A tryptophan on a loop of the target, a bacterial Rieske domain-containing protein, sits at the center of this binding site. Around it lie leucine, histidine and proline side chains and several acidic residues.

Target sequence: MNSLKFSALQDRKPVKINVRGEDICVTRIGDEVFAIGDVCTHSDASLSEGDVTDFKIECWLHGAEFDLRTGEALTLPANIPAKTYQVNIVDDVVEVQVN

The starting design is a helical minibinder of 78 residues: GKSKEELIEIILEYYKAMGFEMLVDDLREYFQMLSREELVKAFLIILIKARRIQIKRGNKKRVKIVAKYYKLFKKAAQ

This is the structural model for those sequences.
């Protein structure tokens, strides 16, 4: 995805983007945007395909939940946090920083 | 209905059929920690969500696998 616009994001509807070879799950909640690694449990299960409630995302593969703000694995069977990414919004463009 | 252990074996065969055999040992341990009632509820929800996702992906093979295991597991559970 060459450009991701904040105004095009739907509330609690995550999208998958790829930045410098990393798949990233990007979720808008209100006026905030969170970014975590998109891979659930070293599988082809994409977290961006999961359901979002409050600030949590649930993996469709086995039901584990992750905190969108911190990447923390909140429920079993997940026990390894997802990577988090810094997000900036400049002129309606969502910029996700990959170091 | 089938015992919890028999239900777990059905669950693990589902994950193998879906191409996730690498997860089977960890999932066996996880489902063993649940009560039979919790396990049945959790897995039925997993199947419902998996079906939705595979339909969106257009993955007809996986949709058929999910449908097969939904019917099989629901019958085995009661």
């Amino acid at each position: 995805m060459n450009s991701l616009k904040f105004s095009a994001l739907q509330d609690r509807k995550p999208v998958k983007i790829n930045v410098r070879g990393e798949d990233i799950c990007v979720t808008r909640i209100g006026d905030e945007v969170f970014a975590i690694g998109d891979v659930c449990t070293h599988s082809d299960a994409s977290l961006s395909e999961g359901d979002v409630t409050d600030f949590k995302i649930e993996c469709w593969l086995h039901g584990a939940e992750f905190d969108l703000r911190t990447g923390e694995a909140l429920t079993l069977p997940a026990n390894i946090p997802a990577k988090t990414y810094q997000v900036n919004i400049v002129d309606d463009v969502v910029e996700v920083q990959v170091n | 209905g089938k015992s919890k252990e028999e239900l777990i074996e059905i669950i693990l065969e589902y994950y193998k059929a879906m191409g996730f055999e690498m997860l089977v040992d960890d999932l066996r341990e996880y489902f063993q920690m649940l009560s039979r009632e919790e396990l049945v509820k959790a897995f039925l929800i997993i199947l419902i969500k998996a079906r939705r996702i595979q339909i969106k992906r257009g993955n007809k093979k996986r949709v058929k696998i999910v449908a097969k295991y939904y019917k099989l597991f629901k019958k085995a559970a009661q």

All structures and outcomes here come from computation, and none has been measured in an experiment. Mutations are always in the binder, and each mutant is compared with the reference, the best design up to that point.

## Mutant 1

Ile53, on binder helix 3, rests against target Glu49 and Trp60. What does Ile53Val do?

Prediction: The mutation is expected to enhance affinity, and this mutant becomes the reference. Val53 touches the same two residues, so the contacts do not explain the gain, though a smaller side chain may fit more easily.

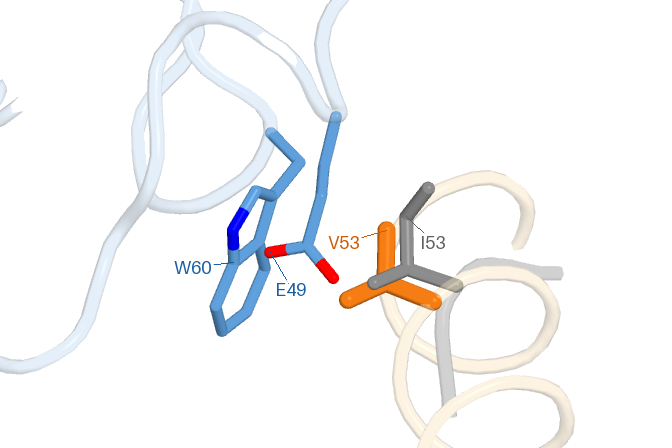
Ile53Val beside target Glu49 and Trp60, with the old side chain gray, the new one orange and target residues blue. These views use one predicted model apiece and draw its polar contacts as dashes; the text counts only contacts that most of the models share.

## Mutant 2

The binder's loop residue Phe20 touches target Ser43 and Leu61, Tyr30 on helix 2 lies against target Leu76 and Pro77, and Arg62 on helix 4 forms a salt bridge with target Asp44. How does Phe20Leu/Tyr30Trp/Arg62Tyr fare?

Prediction: It is expected to reduce affinity greatly, so the reference stands. The binder can no longer be placed reliably on the target. Altered packing and the lost charge could both contribute.

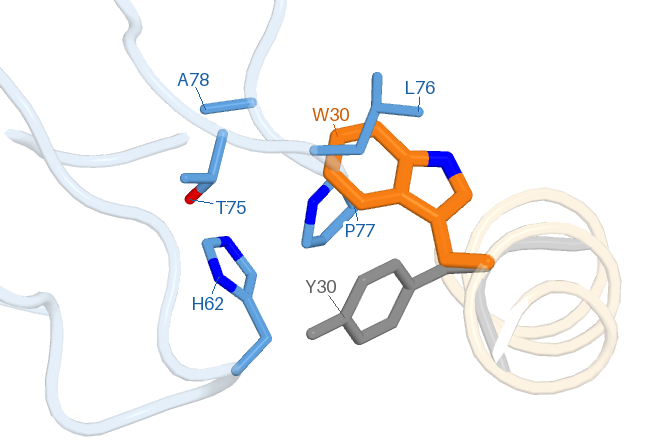
Tyr30Trp, overlaid on the reference pose, near target His62, Leu76 and Pro77.

## Mutant 3

Arg57, on binder helix 3, forms salt bridges with target Asp44 and Glu49 and a hydrogen bond to the Asp44 backbone. What follows from Arg57Trp?

Prediction: Reduced affinity is expected, and the mutation is dropped. Trp57 lies against Glu49 and hydrogen-bonds to it, while binder Arg52 gains a hydrogen bond to that glutamate's backbone and binder Lys56 a salt bridge to its side chain. These apparently cannot replace the lost links to Asp44.

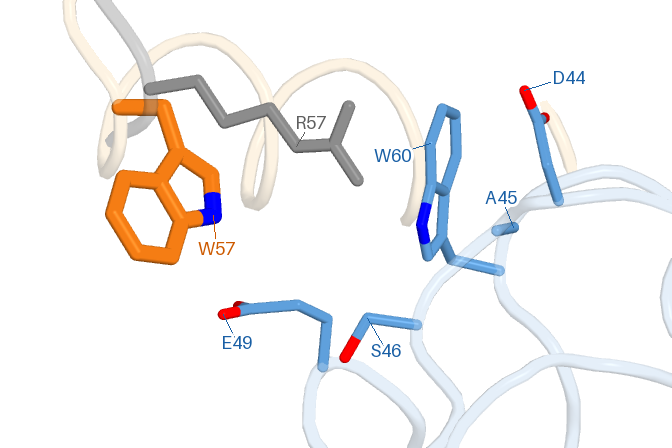
Arg57Trp with target Asp44, Glu49 and Trp60.

## Mutant 4

Lys49, on binder helix 3, pairs with target Asp51 and Glu58. Binder Tyr30 covers target Leu76 and Pro77, and binder Arg57 holds target Asp44 and Glu49. What is the effect of Tyr30Phe/Lys49Arg/Arg57Lys?

Prediction: Together these are expected to reduce affinity, and none is kept. Phe30 and Arg49 retain their partners, but Lys57 reaches only Glu49, and binder Arg62 also loses its salt bridge to Asp44. Releasing Asp44 is a plausible cause, although no mutation is isolated here.

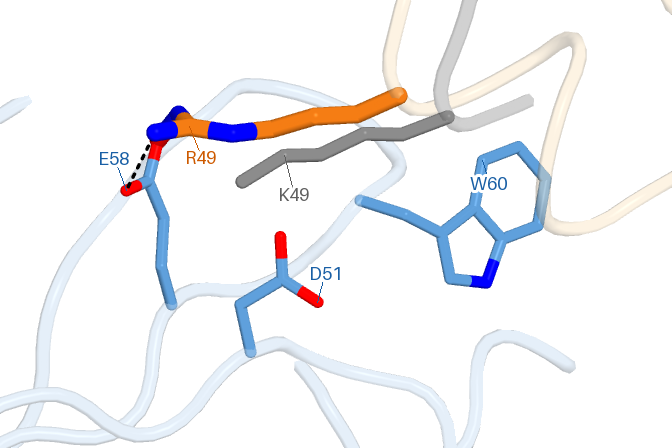
Lys49Arg with target Asp51, Glu58 and Trp60.

## Mutant 5

Ile46, on binder helix 3, sits against target His62, while binder Arg57 and Arg62 both pair with target Asp44. How does Ile46Gln/Arg57Phe/Arg62Asp compare?

Prediction: The combination is expected to reduce affinity sharply and is set aside. No dependable binding arrangement emerges. Removing two positive charges and adding a negative one near Asp44 probably hurts, as may making position 46 polar.

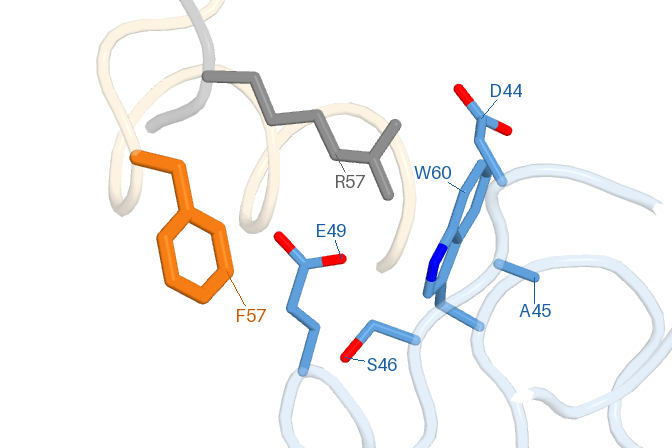
Arg57Phe, overlaid on the reference pose, near target Asp44, Glu49 and Trp60.

## Mutant 6

Binder Tyr30 meets target Leu76 and Pro77, binder Ile46 meets target His62, and binder Lys49 bridges target Asp51 and Glu58. What happens with Tyr30Arg/Ile46Phe/Lys49Met?

Prediction: A large reduction in affinity is expected, leaving the reference in place. The modelled complex is too uncertain to give contacts. Charge beside a nonpolar patch, crowding at His62 and lost salt bridges are all possible causes.

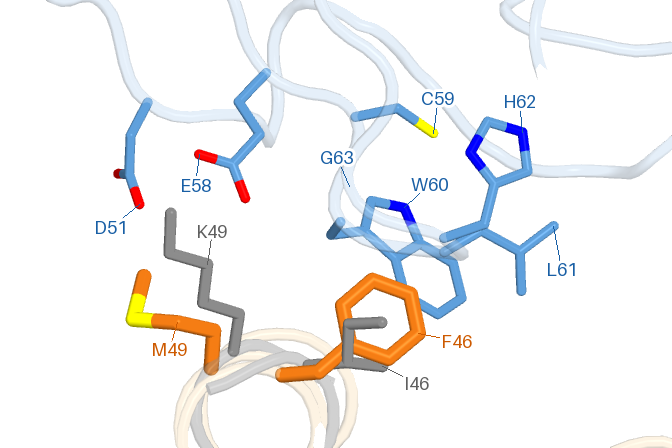
Ile46Phe/Lys49Met, overlaid on the reference pose, near target Asp51, Glu58, Trp60 and His62.

## Mutant 7

Along binder helix 2, Leu27 touches target Pro77, Met33 touches target Leu76, and Tyr30 touches both. What does Leu27Lys/Tyr30Met/Met33Val do?

Prediction: This mutant is expected to reduce affinity severely and is not carried forward. Its position on the target is unresolved. Changing all three residues may dismantle the hydrophobic surface that receives Leu76 and Pro77.

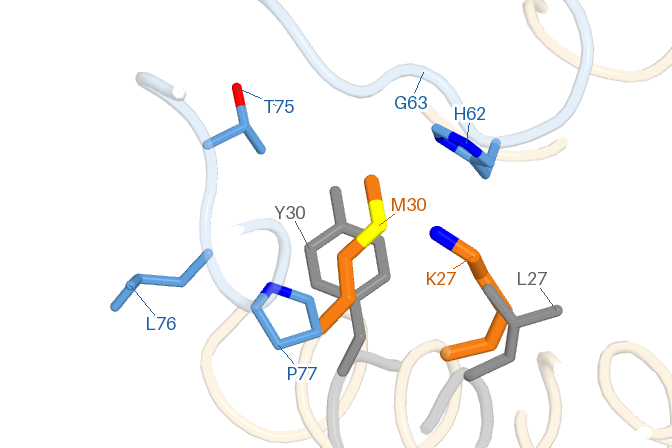
Leu27Lys/Tyr30Met with target His62, Leu76 and Pro77.

## Mutant 8

Ile45, on binder helix 3, has no consistent contact with the target. How does Ile45Arg fare?

Prediction: Enhanced affinity is expected, and Arg45 joins Val53 in the reference. The arginine forms a salt bridge with target Glu58, and binder Lys49 now also packs against that glutamate. A long, positive side chain seems to reach a charge that isoleucine cannot use.

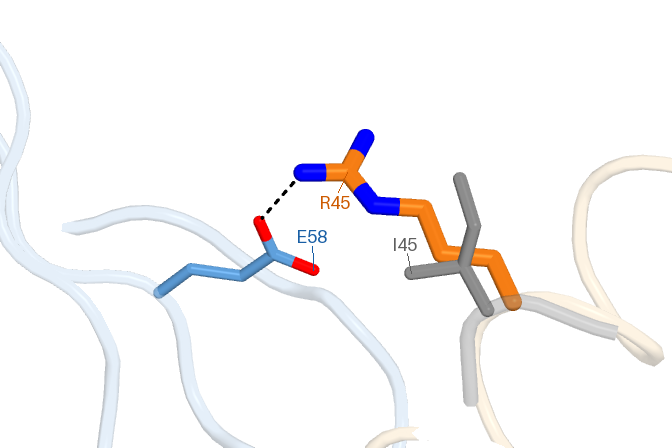
Ile45Arg with target Glu58.

## Mutant 9

On binder helix 3, Ile46 contacts target His62, Lys49 pairs with target Asp51 and Glu58, and Arg52 also pairs with Asp51. What comes of Ile46Val/Lys49Thr/Arg52Leu?

Prediction: The set is expected to reduce affinity greatly, so it is discarded. Val46 still meets His62, but Thr49 rests on target Trp60 and Leu52 has no regular partner. The loss of salt bridges at both positions is the likeliest explanation.

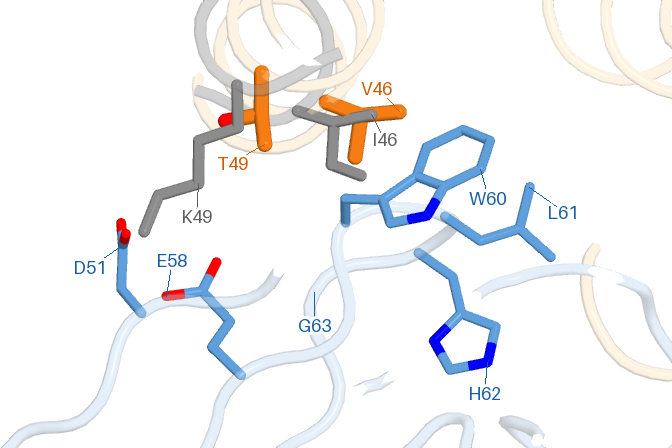
Ile46Val/Lys49Thr with target Asp51, Glu58, Trp60 and His62.

## Mutant 10

Binder Ile46 presents a branched, nonpolar side chain to target His62. What is the effect of Ile46Lys?

Prediction: This one mutation is expected to reduce affinity sharply, and Ile46 stays. No reliable complex is obtained. The spot probably needs hydrophobic packing, since burying a charge without a partner is costly.

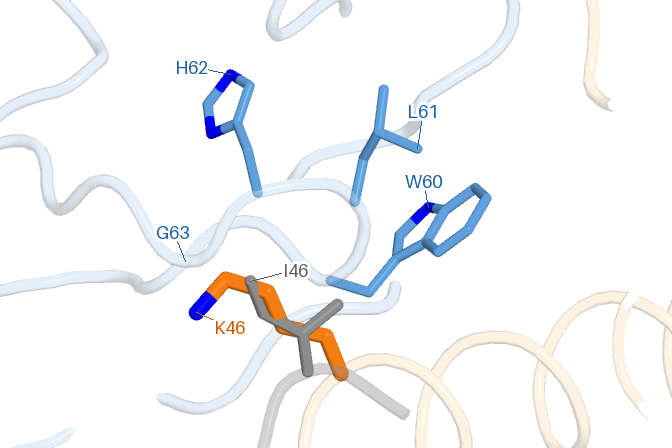
Ile46Lys with target Trp60, Leu61, His62 and Gly63.

## Mutant 11

Met22, on binder helix 2, only grazes target His42. What happens with Met22Ile?

Prediction: Affinity is expected to stay about the same, and the reference is unchanged. Ile22 makes no lasting contact, which suggests that the methionine contributes little.

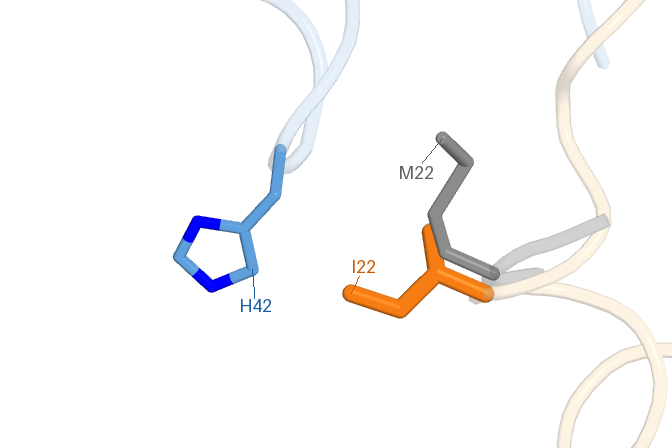
Met22Ile near target His42.

## Mutant 12

Binder Met22 brushes target His42, Asp26 on the same helix has no stable target partner, and binder Arg52 pairs with target Asp51. How does Met22Asp/Asp26Pro/Arg52Lys compare?

Prediction: The trio is expected to enhance affinity, and all three enter the reference. Asp22 still just brushes His42, while neither Pro26 nor Lys52 engages the target consistently. With a salt bridge lost, the contacts do not account for the gain, and no single mutation can be credited.

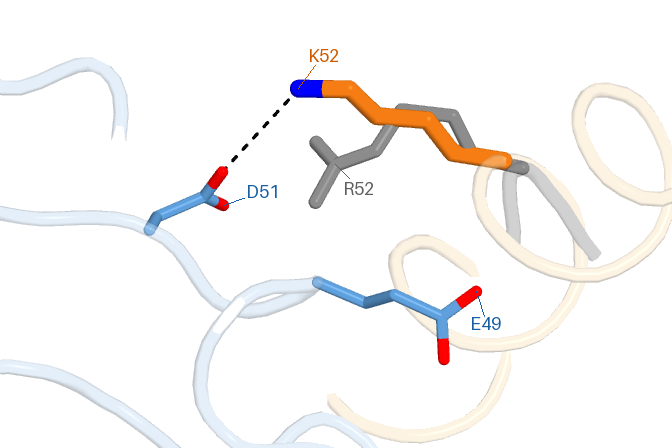
Arg52Lys near target Glu49 and Asp51.

## Mutant 13

Binder Ile46 still lies against target His62. What follows from Ile46Thr?

Prediction: Threonine is expected to reduce affinity and is not adopted. It makes only glancing contact with target Trp60, Leu61, His62 and Gly63. Although branched like isoleucine, it is probably too short and polar to pack well here.

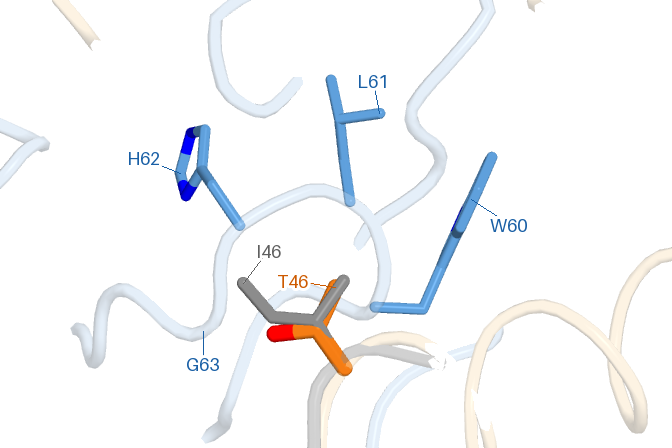
Ile46Thr with target Trp60, Leu61, His62 and Gly63.

## Mutant 14

Binder Phe20 now nestles among target His42, Asp44, Trp60 and Leu61. Binder Asp22 skims His42, and binder Arg62 pairs with Asp44. What does Phe20Tyr/Asp22Lys/Arg62Leu do?

Prediction: Greatly reduced affinity is expected, so the reference holds. Tyr20 keeps only Leu61, Lys22 scarcely reaches Asp44, and Leu62 has no persistent contact. Thinner packing and the missing salt bridge may share the blame.

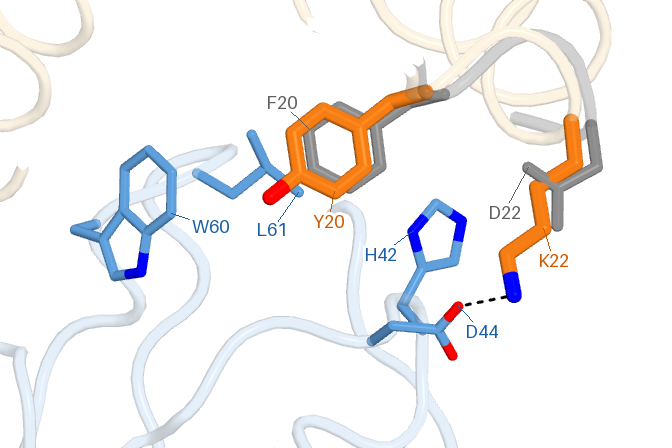
Phe20Tyr/Asp22Lys with target His42, Asp44, Trp60 and Leu61.

## Mutant 15

Leu23, on binder helix 2, leans on target Leu61. How does Leu23Lys fare?

Prediction: The change is expected to reduce affinity severely, and Leu23 is retained. Lys23 lies against target His42 instead. Leu61 likely loses part of its hydrophobic cover, which a charged side chain is poorly suited to supply.

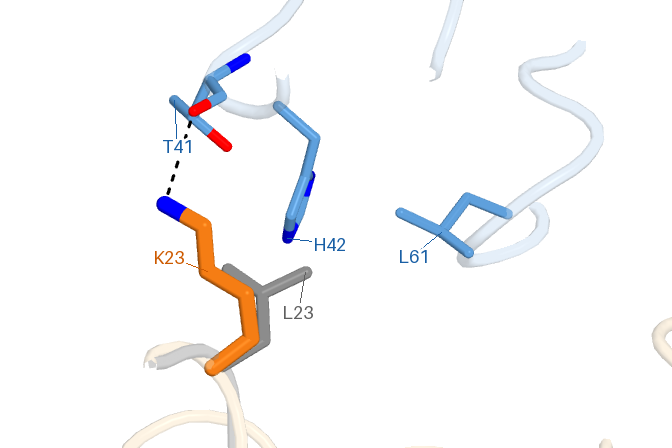
Leu23Lys with target Thr41, His42 and Leu61.

## Mutant 16

Leu27, on binder helix 2, contacts target Pro77. What is the effect of Leu27Phe?

Prediction: Little change in affinity is expected, and the reference keeps Leu27. Phe27 reaches target His62 as well as Pro77, but binder Leu23 loses its contact with target Leu61. The gain and the loss may cancel.

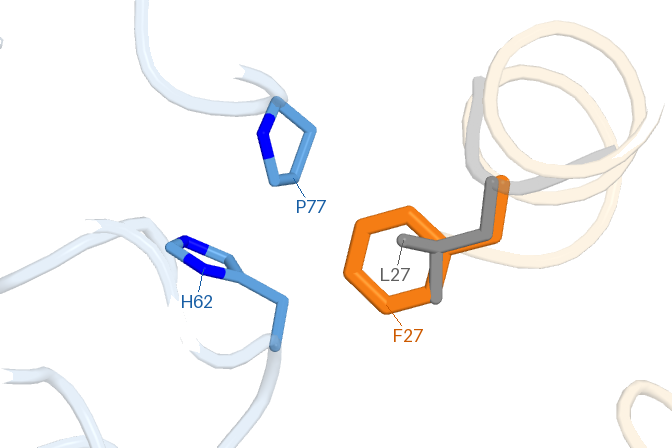
Leu27Phe with target His62 and Pro77.

## What the target wants

The best design is mutant 12, which differs from the start by Met22Asp/Asp26Pro/Ile45Arg/Arg52Lys/Ile53Val. Together these mutations are expected to enhance affinity greatly, and the interface is predicted with confidence.

Final sequence: GKSKEELIEIILEYYKAMGFEDLVDPLREYFQMLSREELVKAFLRILIKARKVQIKRGNKKRVKIVAKYYKLFKKAAQ

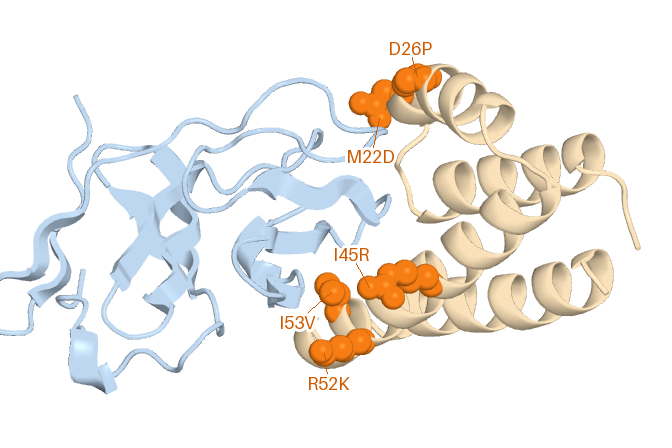
The final complex, with the target pale blue, the binder pale orange and side chains that differ from the start as orange spheres.

The predictions favor a hydrophobic center around target Trp60, Leu61 and His62. Binder Tyr15, Phe20 and Leu23 surround Leu61, with Tyr15 also hydrogen-bonding to its backbone. Binder Ala50 and Val53 meet Trp60, and binder Ile46 meets His62. Single mutations support leucine at 23, isoleucine at 46 and valine at 53, whereas Tyr15 and Ala50 are untested. Nearby, binder Leu27, Tyr30 and Met33 offer a largely nonpolar face to target Leu76 and Pro77, with phenylalanine tolerated at 27.

Around this center, the predictions favor long, positive side chains: binder Arg45 and Lys49 for target Glu58, with Lys49 also reaching target Asp51, and binder Arg57 and Arg62 for target Asp44, with Arg57 also reaching target Glu49. Binder positions 22, 26 and 52 appear more open to change.

They disfavor lysine at binder positions 23 and 46, a small polar residue at 46, and replacing Arg57. Removing the positive charge at 49 or 62, or remodelling positions 20 and 30, also looks unfavorable, though that evidence comes only from combined mutations.